Reshaping an antibody against an archaeal hydroxyacylglutathione hydrolase

The surface covered on this archaeal hydroxyacylglutathione hydrolase is mostly loops, bordered by helical residues and the end of the chain, and it mixes aromatic and charged side chains. The binder is an antibody Fv with a heavy and a light chain. All structures and binding effects here are model predictions, and experiments might show otherwise.

Target sequence: MKVHQLEVGGMQNFTYILEDERTSEAVIIDPSWDLDVILEVVEKNNLKIKYVINTHHHFDHTIGNEAVVKKTNSKIIQHKASTLKNDMTVSDGDTIRFGNSELAVFHTPGHSEDSICLIGDGKIFTGDTLFVGNCGRIDLPGGSARKLYHSLVDVISKLDENLLLYPGHNYGNSPTSTIGREKKTNFVLQPRTEDEFLEFMSSD

Starting antibody: VH: EVQLLESGGGLVQPGGSLRLTCATSGFKSRYSPMSWVRQAPGKGLEWVSSYRGQYRLKYYADSVKGRFTISRDNSKSTLSLHMNSLRAEDSALYFCAKNGPDEDFYFTIESWGQGTLVTVSS VL: DIQMTQSPSTLSASVGDRVTITCRASQSVYDFVAWYQQKPGKAPKLLIYTTSDLHSGVPSRFSGSGSGTEFTLTISSLQPDDFATYYCQHALPNSNTFGQGTKVEIK

In silico complex, binder last:
């Protein structure tokens, strides 16, 4: 599975195009800004876009959905808790397949109720749940520090440390990392109680 | 409720330095970015710099990159703008600003201080 | 940086007039445009954010519209309190610029 990481727009978003190299079937994760840049990669690599997958419903991760579908005749996949129109929903433990590639769905609410992480081929796409060096904010509608704590502690921290981390935004000192590196260096993954985490996320 | 009070302006020679400080109260800065915006006498508004508290991200206009540094001291509830290598075109009223109401998604400015005047002259 | 070009630079109008101010972006800014009012000797005041959303306490005679590269601020019936300078702003973390301003003066 080949990853095209595209930094797009004015909010430092990463859009991902995941290519199954055997079939040229592909998915787009969070088509955001700069549609012409996204479609140039699709055309140059002769990709057949099967799905648009949104890690969550926030507008900067979904703004390109309609235009991509119109150009590629792809289907939109979102978590069942999403408030947006979509073609298919997924839940925790589901698998998304394209060509010979697959992505396992992990429900990781906290930043938003519909937040998911996607894992395949030694890679994890974390949306706004986990960034390099930080985590998503929890103060927007549908955000919950308590849920984010459990997503980080009960899901993310228990994953394979060799997983390559692909975040939703370029908010760190590197565009990628690994789960193992983040467990050592990211404050949000350091051992602490739920109450300590809630205090941190509500503090100045 | 929201209060923004700038200080540290004054007269400085070209090539000199100044440190502007903004005392803040009435909001949590973790999720509300803050900005500096300047206005030369008789001229329009110019965005200078912004700071995003949660991610400690700093943003600068091209005109000030490499010369100005924005910082936040949460223990003192202050936002600072360290200005180096000052030029005549940096002369302006400098406003401290709280971003919102759309918070971290848009750098729209919801609340403005009264400004502190910087004059760069021989 | 994206440039925001505002027109007109000065506008003369009478109380009761419909006033329209235009702001053009050098490239698409989607709907991330805000409008501000500033009176002499005062700090600016937010009027509209996200192209068309009225900030709390702003009179309904103010409205915003547009998308992509062209945006407008409209005052449906100008009042004495509305003689001021108006600024548009494209306001994203990596793309944050003001228009040069439009002074609305009494005719």
């Amino acid at each position: 599975m080949k990853v095209h990481q595209l930094e797009v727009g004015g909010m430092q978003n990463f859009t991902y195009i995941l290519e199954d190299e055997r079939t040229s079937e592909a998915v787009i994760i969070d088509p955001s800004w700069d549609l012409d840049v996204i479609l140039e990669v699709v055309e140059k690599n002769n990709l057949k876009i099967k799905y648009v997958i949104n890690t969550h419903h926030h507008f900067d991760h979904t703004i390109g959905n309609e235009a991509v579908v119109k150009k590629t005749n792809s289907k939109i996949i979102q978590h069942k808790a999403s408030t947006l129109k979509n073609d298919m929903t997924v839940s925790d433990g589901d698998t998304i397949r394209f060509g010979n590639s697959e992505l396992a769905v992990f429900h990781t609410p906290g930043h938003s109720e519909d937040s998911i992480c996607l894992i395949g081929d030694g890679k994890i796409f974390t949306g706004d749940t986990l960034f390099v060096g930080n985590c998503g904010r929890i103060d927007l509608p549908g955000g919950s520090a308590r849920k984010l704590y459990h997503s980080l502690v009960d899901v993310i921290s228990k994953l394979d440390e060799n997983l390559l981390l692909y975040p939703g935004h370029n908010y760190g000192n590197s565009p990628t990392s690994t789960i193992g590196r983040e467990k050592k260096t990211n404050f949000v993954l350091q051992p602490r109680t739920e109450d300590e985490f809630l205090e941190f996320m509500s503090s100045d | 409720e929201v209060q923004l009070l700038e200080s540290g302006g004054g007269l400085v020679q070209p090539g000199g330095s100044l440190r502007l400080t903004c005392a803040t109260s009435g909001f949590k800065s973790r999720y509300s970015p803050m900005s500096w915006v300047r206005q030369a006498p008789g001229k329009g508004l110019e965005w200078v710099s912004s700071y995003r508290g949660q991610y400690r991200l700093k943003y600068y206009a091209d005109s000030v990159k490499g010369r100005f540094t924005i910082s936040r001291d949460n223990s003192k509830s202050t936002l600072s703008l360290h200005m180096n290598s000052l030029r005549a075109e940096d002369s302006a009223l400098y406003f401290c600003a709280k971003n919102g109401p759309d918070e971290d998604f848009y750098f729209t400015i919801e609340s403005w201080g009264q400004g502190t005047l910087v004059t760069v002259s021989s | 940086d994206i440039q925001m070009t505002q027109s007109p630079s000065t506008l003369s109008a009478s109380v009761g007039d419909r006033v329209t101010i235009t702001c053009r972006a050098s490239q698409s800014v989607y709907d991330f445009v805000a409008w501000y009012q500033q009176k002499p000797g005062k700090a600016p005041k937010l009027l509209i954010y996200t192209t068309s959303d009225l900030h709390s306490g702003v009179p309904s005679r103010f409205s915003g519209s547009g998308s992509g590269t062209e945006f407008t601020l409209t005052i449906s019936s100008l009042q004495p309190d509305d003689f001021a300078t108006y600024y548009c702003q494209h306001a994203l973390p990596n793309s944050n610029t003001f228009g040069q301003g439009t002074k609305v003066e009494i005719k």

Numbering is sequential along each chain shown. Antibody residues are marked heavy or light, and unmarked residues belong to the target. Each trial mutates the parent, meaning the best design so far.

What happens when heavy p.Ser29Gly removes a hydroxyl from CDR-H1?

Result: The variant ranks level with the parent, which stays. The side-chain hydrogen bond to Asp204 disappears while the backbone one survives, suggesting that the hydroxyl is dispensable.

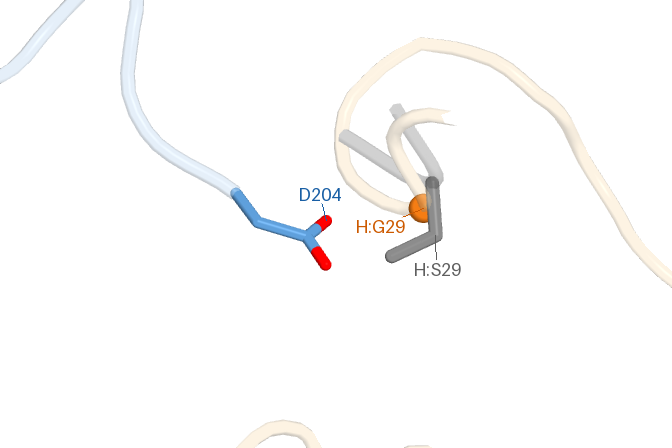
Heavy p.Ser29Gly beside Asp204, with the old side chain gray, the new one orange and target residues blue. Only one of the repeated predictions is pictured each time, with dashes for its possible hydrogen bonds; the discussion ignores those that don't recur across predictions.

How do light p.Phe32Tyr in CDR-L1 and light p.Leu92Gln in CDR-L3 fare together?

Result: The pair is predicted to destabilize the complex and is dropped. Light Phe32 rests against Trp33 and Phe59, whereas tyrosine only grazes Phe59. Light Leu92 lies on Gly10 and Met11, while glutamine finds no lasting partner. Added polarity may suit this greasy patch poorly, though either mutation could be responsible.

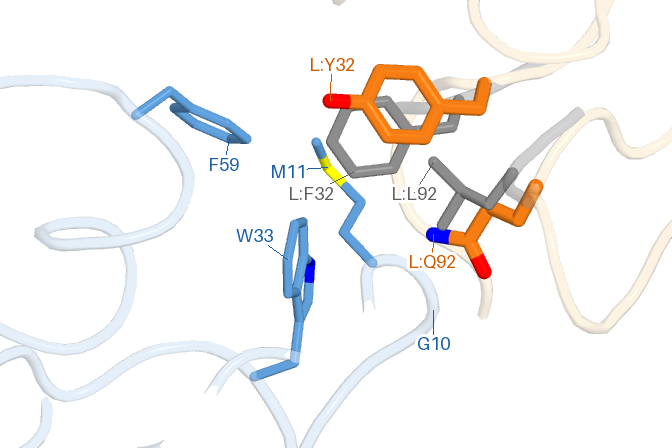
Light p.Phe32Tyr and p.Leu92Gln with Gly10, Met11, Trp33 and Phe59.

What comes of light p.Pro93Asp with light p.Asn94Tyr in CDR-L3?

Result: This design scores above the parent, and both mutations carry forward. Light position 93 moves its contact from Met11 to Gly10, and light Tyr94 only brushes the Gly10 that asparagine lay against. Light Leu92 shifts from Met11 to Trp33. Replacing a rigid proline may let the loop resettle, but the contacts do not clearly explain the gain.

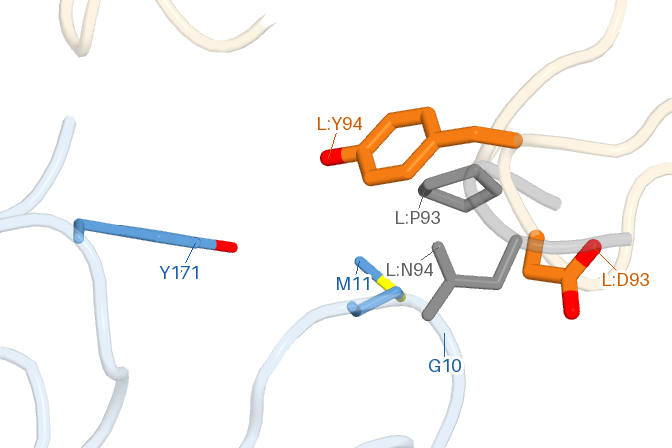
Light p.Pro93Asp and p.Asn94Tyr near Gly10, Met11 and Tyr171, with the old binder laid onto the new pose.

What if heavy p.Ser29Thr is combined with heavy p.Leu57Ala in CDR-H2?

Result: The variant ranks far lower and is discarded. In the parent, heavy Ser29 bonds to Asp204 through its backbone and heavy Leu57 leans on Tyr171. The variant cannot be placed reliably on the target, so its contacts are unknown, and this trial alone cannot separate the two mutations.

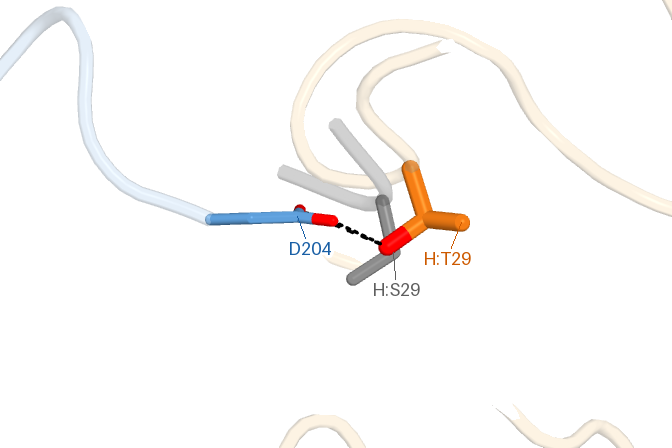
Heavy p.Ser29Thr next to Asp204.

And if heavy p.Ser29Thr is paired with heavy p.Gln54Met in CDR-H2?

Result: The score hardly moves, and the parent stands. Threonine preserves the backbone bond to Asp204. Methionine keeps the backbone bond to Asn134 but trades glutamine's side-chain hydrogen bonds, to Asn134 and the Cys135 backbone, for packing against Cys135 and Arg137. The exchange appears roughly even.

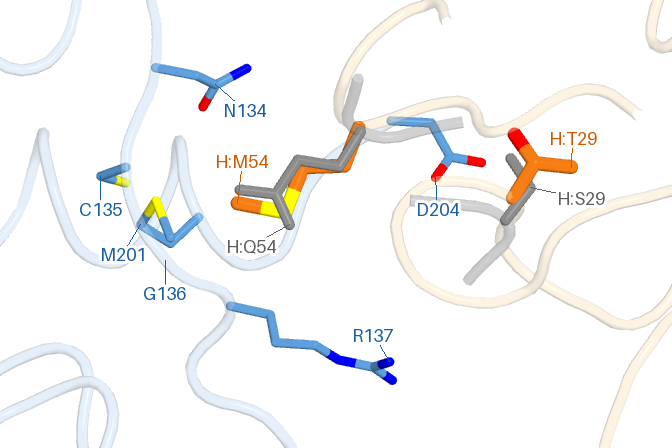
Heavy p.Gln54Met and p.Ser29Thr with Asn134, Cys135, Arg137, Met201 and Asp204.

What does heavy p.Ser29Thr do alone?

Result: It ties with the parent and is not kept. The backbone bond to Asp204 persists, as it does with glycine, so this position seems to work mainly through its main chain.

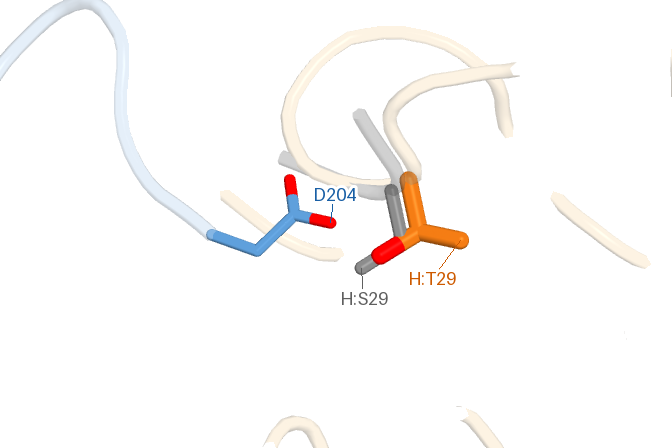
Heavy p.Ser29Thr and the target's Asp204.

What does heavy p.Leu57Ala do alone?

Result: The variant is expected to be a much weaker binder and is set aside. Leucine covers Tyr171, and with alanine no dependable binding arrangement emerges. A methyl group is probably too short to cover that ring. This mutation suffices to account for the earlier drop alongside heavy p.Ser29Thr.

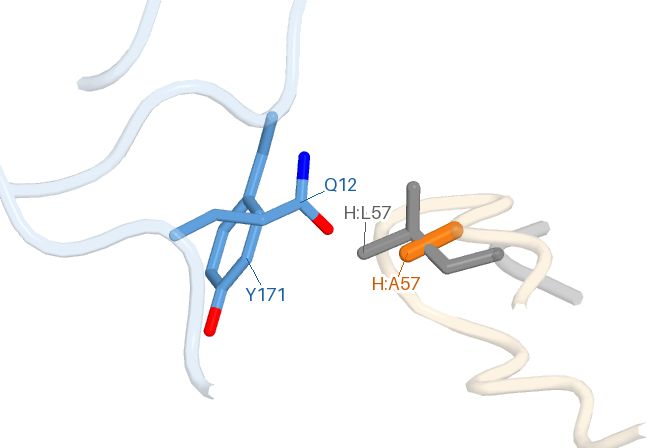
Heavy p.Leu57Ala near Gln12 and Tyr171.

How does light p.Tyr30Arg in CDR-L1 compare?

Result: It is inferior by the score, so tyrosine stays. The ring sits against Trp33 and Ile63, while arginine reaches only Phe59. A flexible, charged side chain likely covers this hydrophobic surface less well than a flat aromatic one.

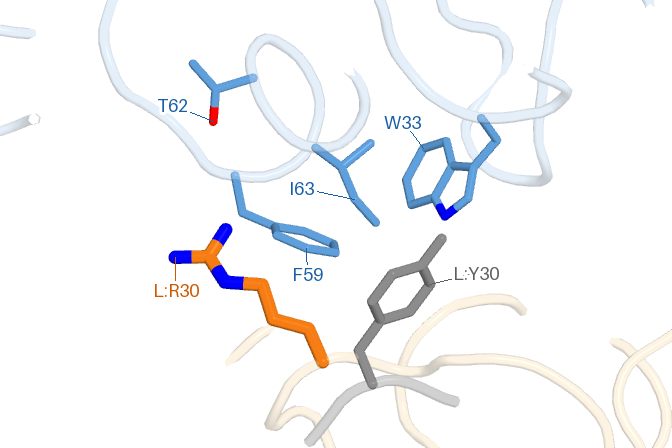
Light p.Tyr30Arg among Trp33, Phe59, Thr62 and Ile63.

What follows from heavy p.Lys28Tyr in CDR-H1 with heavy p.Tyr55Leu in CDR-H2?

Result: The design scores far below the parent and is dropped. Heavy position 28 only skims Ser202 and Asp204 with either residue. Heavy Leu55 still meets Phe131, Asn134 and Tyr171, but lacks tyrosine's hydrogen bond to the Cys135 backbone. Losing the ring and its hydroxyl is the likelier cause, although that change is not isolated.

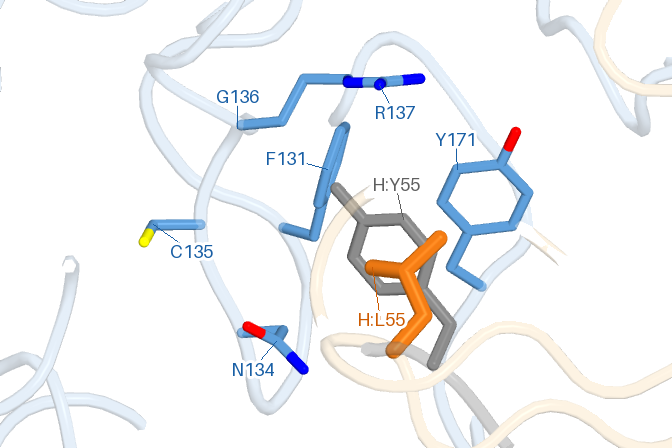
Heavy p.Tyr55Leu with Phe131, Asn134, Cys135, Arg137 and Tyr171.

What about heavy p.Lys28Ser with heavy p.Asp102Gln in CDR-H3?

Result: Together they are predicted to stabilize the complex, giving a new parent. Heavy Ser28 remains at the fringe, near Asp204. Heavy Asp102 scarcely reaches Leu140, whereas glutamine forms a hydrogen bond with Asp139. A longer, neutral donor plausibly suits that acidic neighbour better, but the credit belongs to the pair.

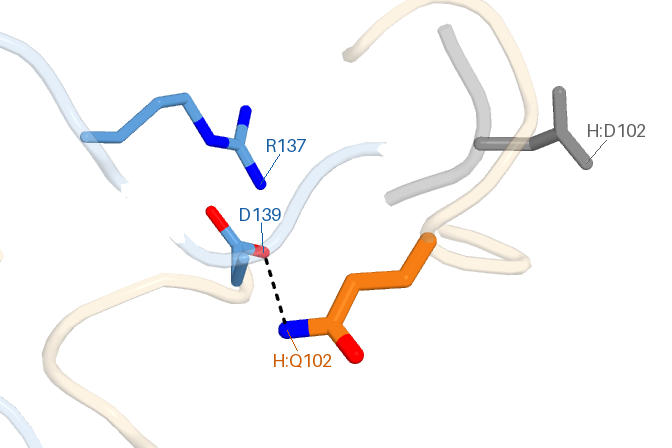
Heavy p.Asp102Gln beside Arg137 and Asp139.

Where do heavy p.Gln54Asn and the CDR-H3 mutation heavy p.Tyr106Val lead?

Result: A much weaker binder is expected, and neither is kept. The shorter asparagine retains only the backbone bond to Asn134, losing glutamine's side-chain bonds and its contact with Arg137. Heavy Tyr106 lies against Met11 and Arg137 and hydrogen bonds to the latter, while valine makes no consistent contact. Both mutations withdraw from Arg137, so either or both may matter.

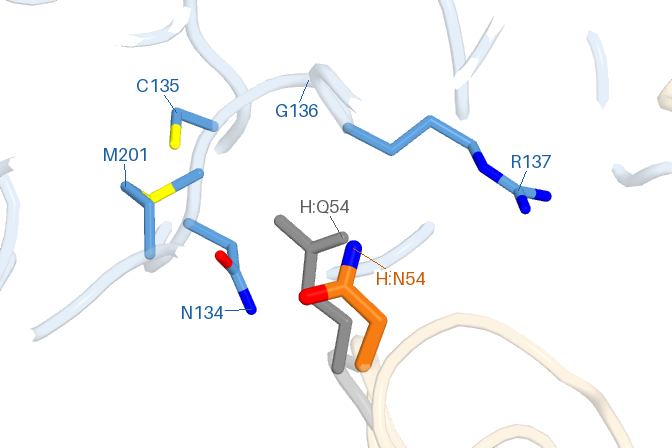
Heavy p.Gln54Asn with Asn134, Cys135, Arg137 and Met201.

How does heavy p.Gln54Met fare by itself?

Result: It ranks alongside the parent, which is retained. Methionine again gives up the side-chain hydrogen bonds but lies along Cys135 and Arg137. Since glutamine and methionine perform alike, reach may count for more than polarity here.

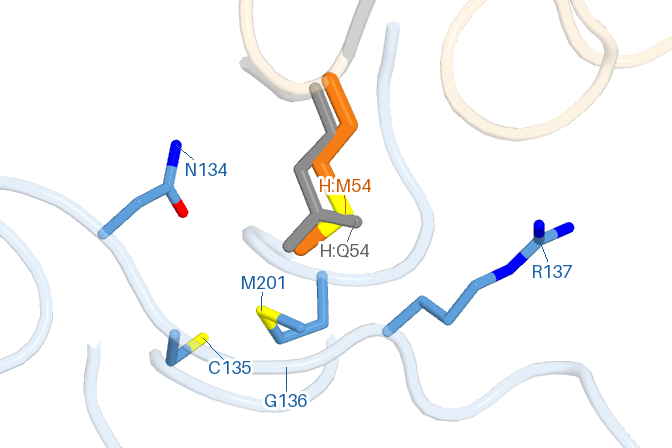
Heavy p.Gln54Met against Asn134, Cys135, Gly136 and Arg137.

What happens with heavy p.Tyr31Ile in CDR-H1 plus heavy p.Tyr55His?

Result: The pair ranks far lower and is discarded. In the parent, heavy Tyr31 contacts Arg137, Ile138, Asp139 and Met201, and hydrogen bonds to Arg137 and the Met201 backbone. Heavy Tyr55 nestles among Phe131, Asn134 and Tyr171, bonding to the backbones of Cys135 and Arg137. The variant has no trustworthy placement, leaving each mutation's share uncertain.

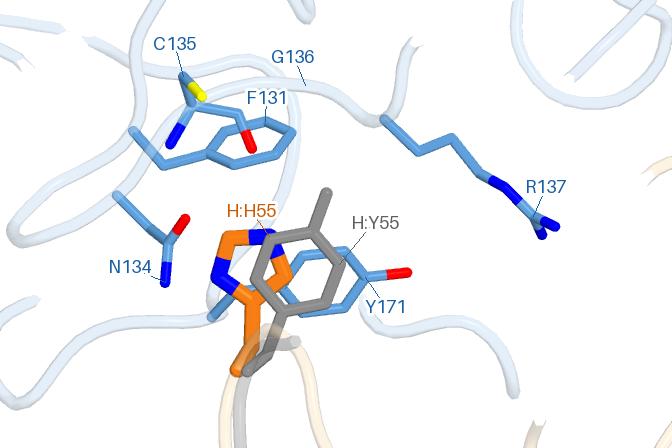
Heavy p.Tyr55His near Phe131, Asn134, Cys135, Arg137 and Tyr171, with the variant laid onto the earlier design's pose.

What is the effect of heavy p.Tyr31Ser?

Result: It is predicted to destabilize the complex, so tyrosine remains. Serine touches only Asp139, giving up Arg137, Ile138 and Met201. A new salt bridge between framework heavy Arg72 and Asp204 does not make up the difference. Serine offers a hydroxyl, but apparently not the bulk and reach this site needs.

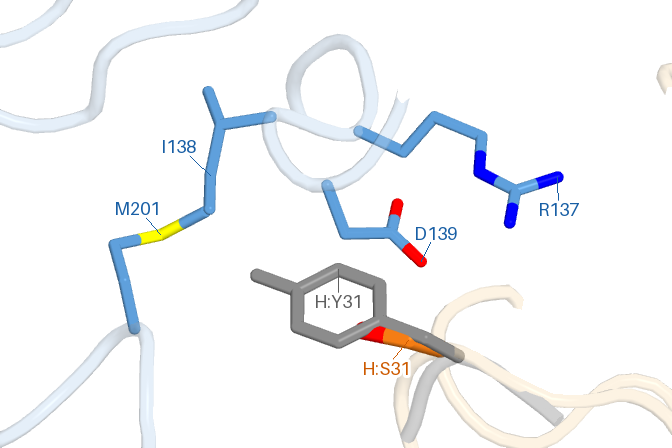
Heavy p.Tyr31Ser with Arg137, Ile138, Asp139 and Met201.

How does heavy p.Arg30Asn in CDR-H1 turn out?

Result: The variant scores below the parent and is not adopted. Arginine stretches across Phe200 and Met201 and bonds to Asp204 through its backbone, whereas asparagine merely rests against Asp204. Heavy Tyr31 also loses its packing against Met201. Arginine's long side chain probably serves to cover these hydrophobic helix residues.

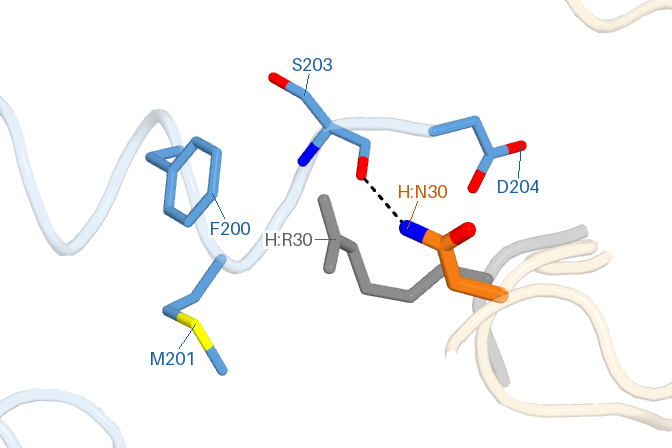
Heavy p.Arg30Asn near Phe200, Met201, Ser203 and Asp204.

What does heavy p.Pro101Asn do in CDR-H3?

Result: It is superior by the score and carries forward. Proline makes no lasting target contact, while asparagine forms a backbone hydrogen bond with Arg137. Heavy Asp104 gains a salt bridge to Arg137, though it also approaches the like-charged Asp128, and heavy Tyr106 leaves Met11 and Arg137. Releasing proline's constraint may let the loop regroup around Arg137.

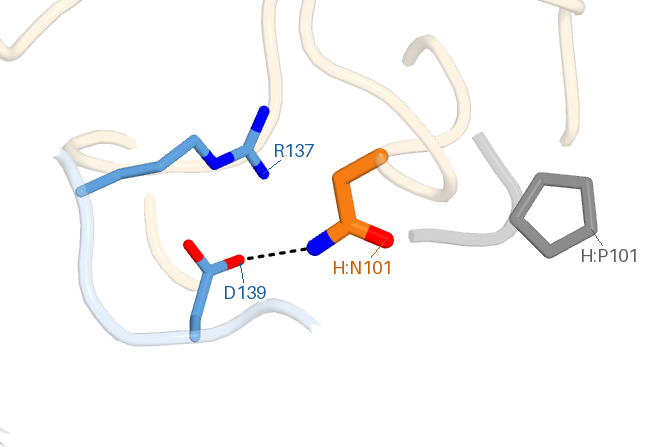
Heavy p.Pro101Asn beside Arg137 and Asp139, with the old binder laid onto the new pose.

The best design overall carries light p.Pro93Asp and p.Asn94Tyr with heavy p.Lys28Ser, p.Pro101Asn and p.Asp102Gln. It ranks far higher than the starting antibody, and its interface is predicted with confidence.

Final antibody: VH: EVQLLESGGGLVQPGGSLRLTCATSGFSSRYSPMSWVRQAPGKGLEWVSSYRGQYRLKYYADSVKGRFTISRDNSKSTLSLHMNSLRAEDSALYFCAKNGNQEDFYFTIESWGQGTLVTVSS VL: DIQMTQSPSTLSASVGDRVTITCRASQSVYDFVAWYQQKPGKAPKLLIYTTSDLHSGVPSRFSGSGSGTEFTLTISSLQPDDFATYYCQHALDYSNTFGQGTKVEIK

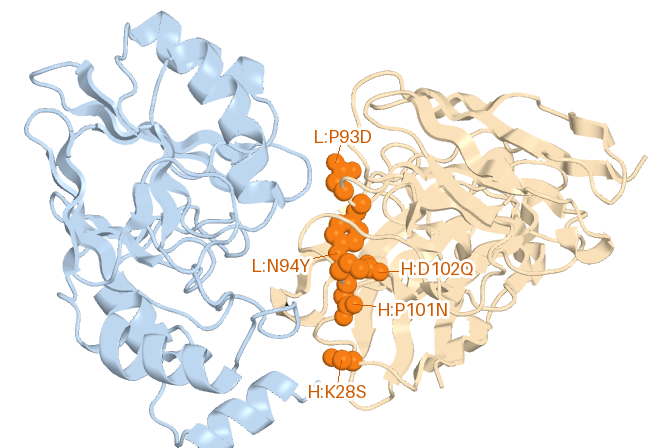
The whole final complex, with the target pale blue, the binder pale orange and side chains that differ from the start as orange spheres.

What does this target want from a binder? The predictions favor surrounding the loop from Asn134 to Asp139, especially Arg137. That means a large aromatic at heavy 31, probably tyrosine at heavy 55, a long side chain such as glutamine or methionine at heavy 54, and asparagine rather than proline at heavy 101. Heavy Asp104 supplies the salt bridge. Glutamine at heavy 102 is favored too, though tested only as part of a pair.

Around that centre, the predictions favor covering hydrophobic surface: heavy Leu57 on Tyr171, heavy Arg30 on Phe200 and Met201, and light Tyr30 on Trp33, Phe59 and Ile63, probably helped by nonpolar light Phe32 and Leu92. Heavy 29 tolerates glycine, serine or threonine. The changes to avoid are shrinking heavy 30, 31 or 57 and replacing the ring at light 30 with arginine. On less direct evidence, the predictions also disfavor replacing heavy Tyr55, shortening heavy 54 and 106 together, and making light 32 and 92 both more polar.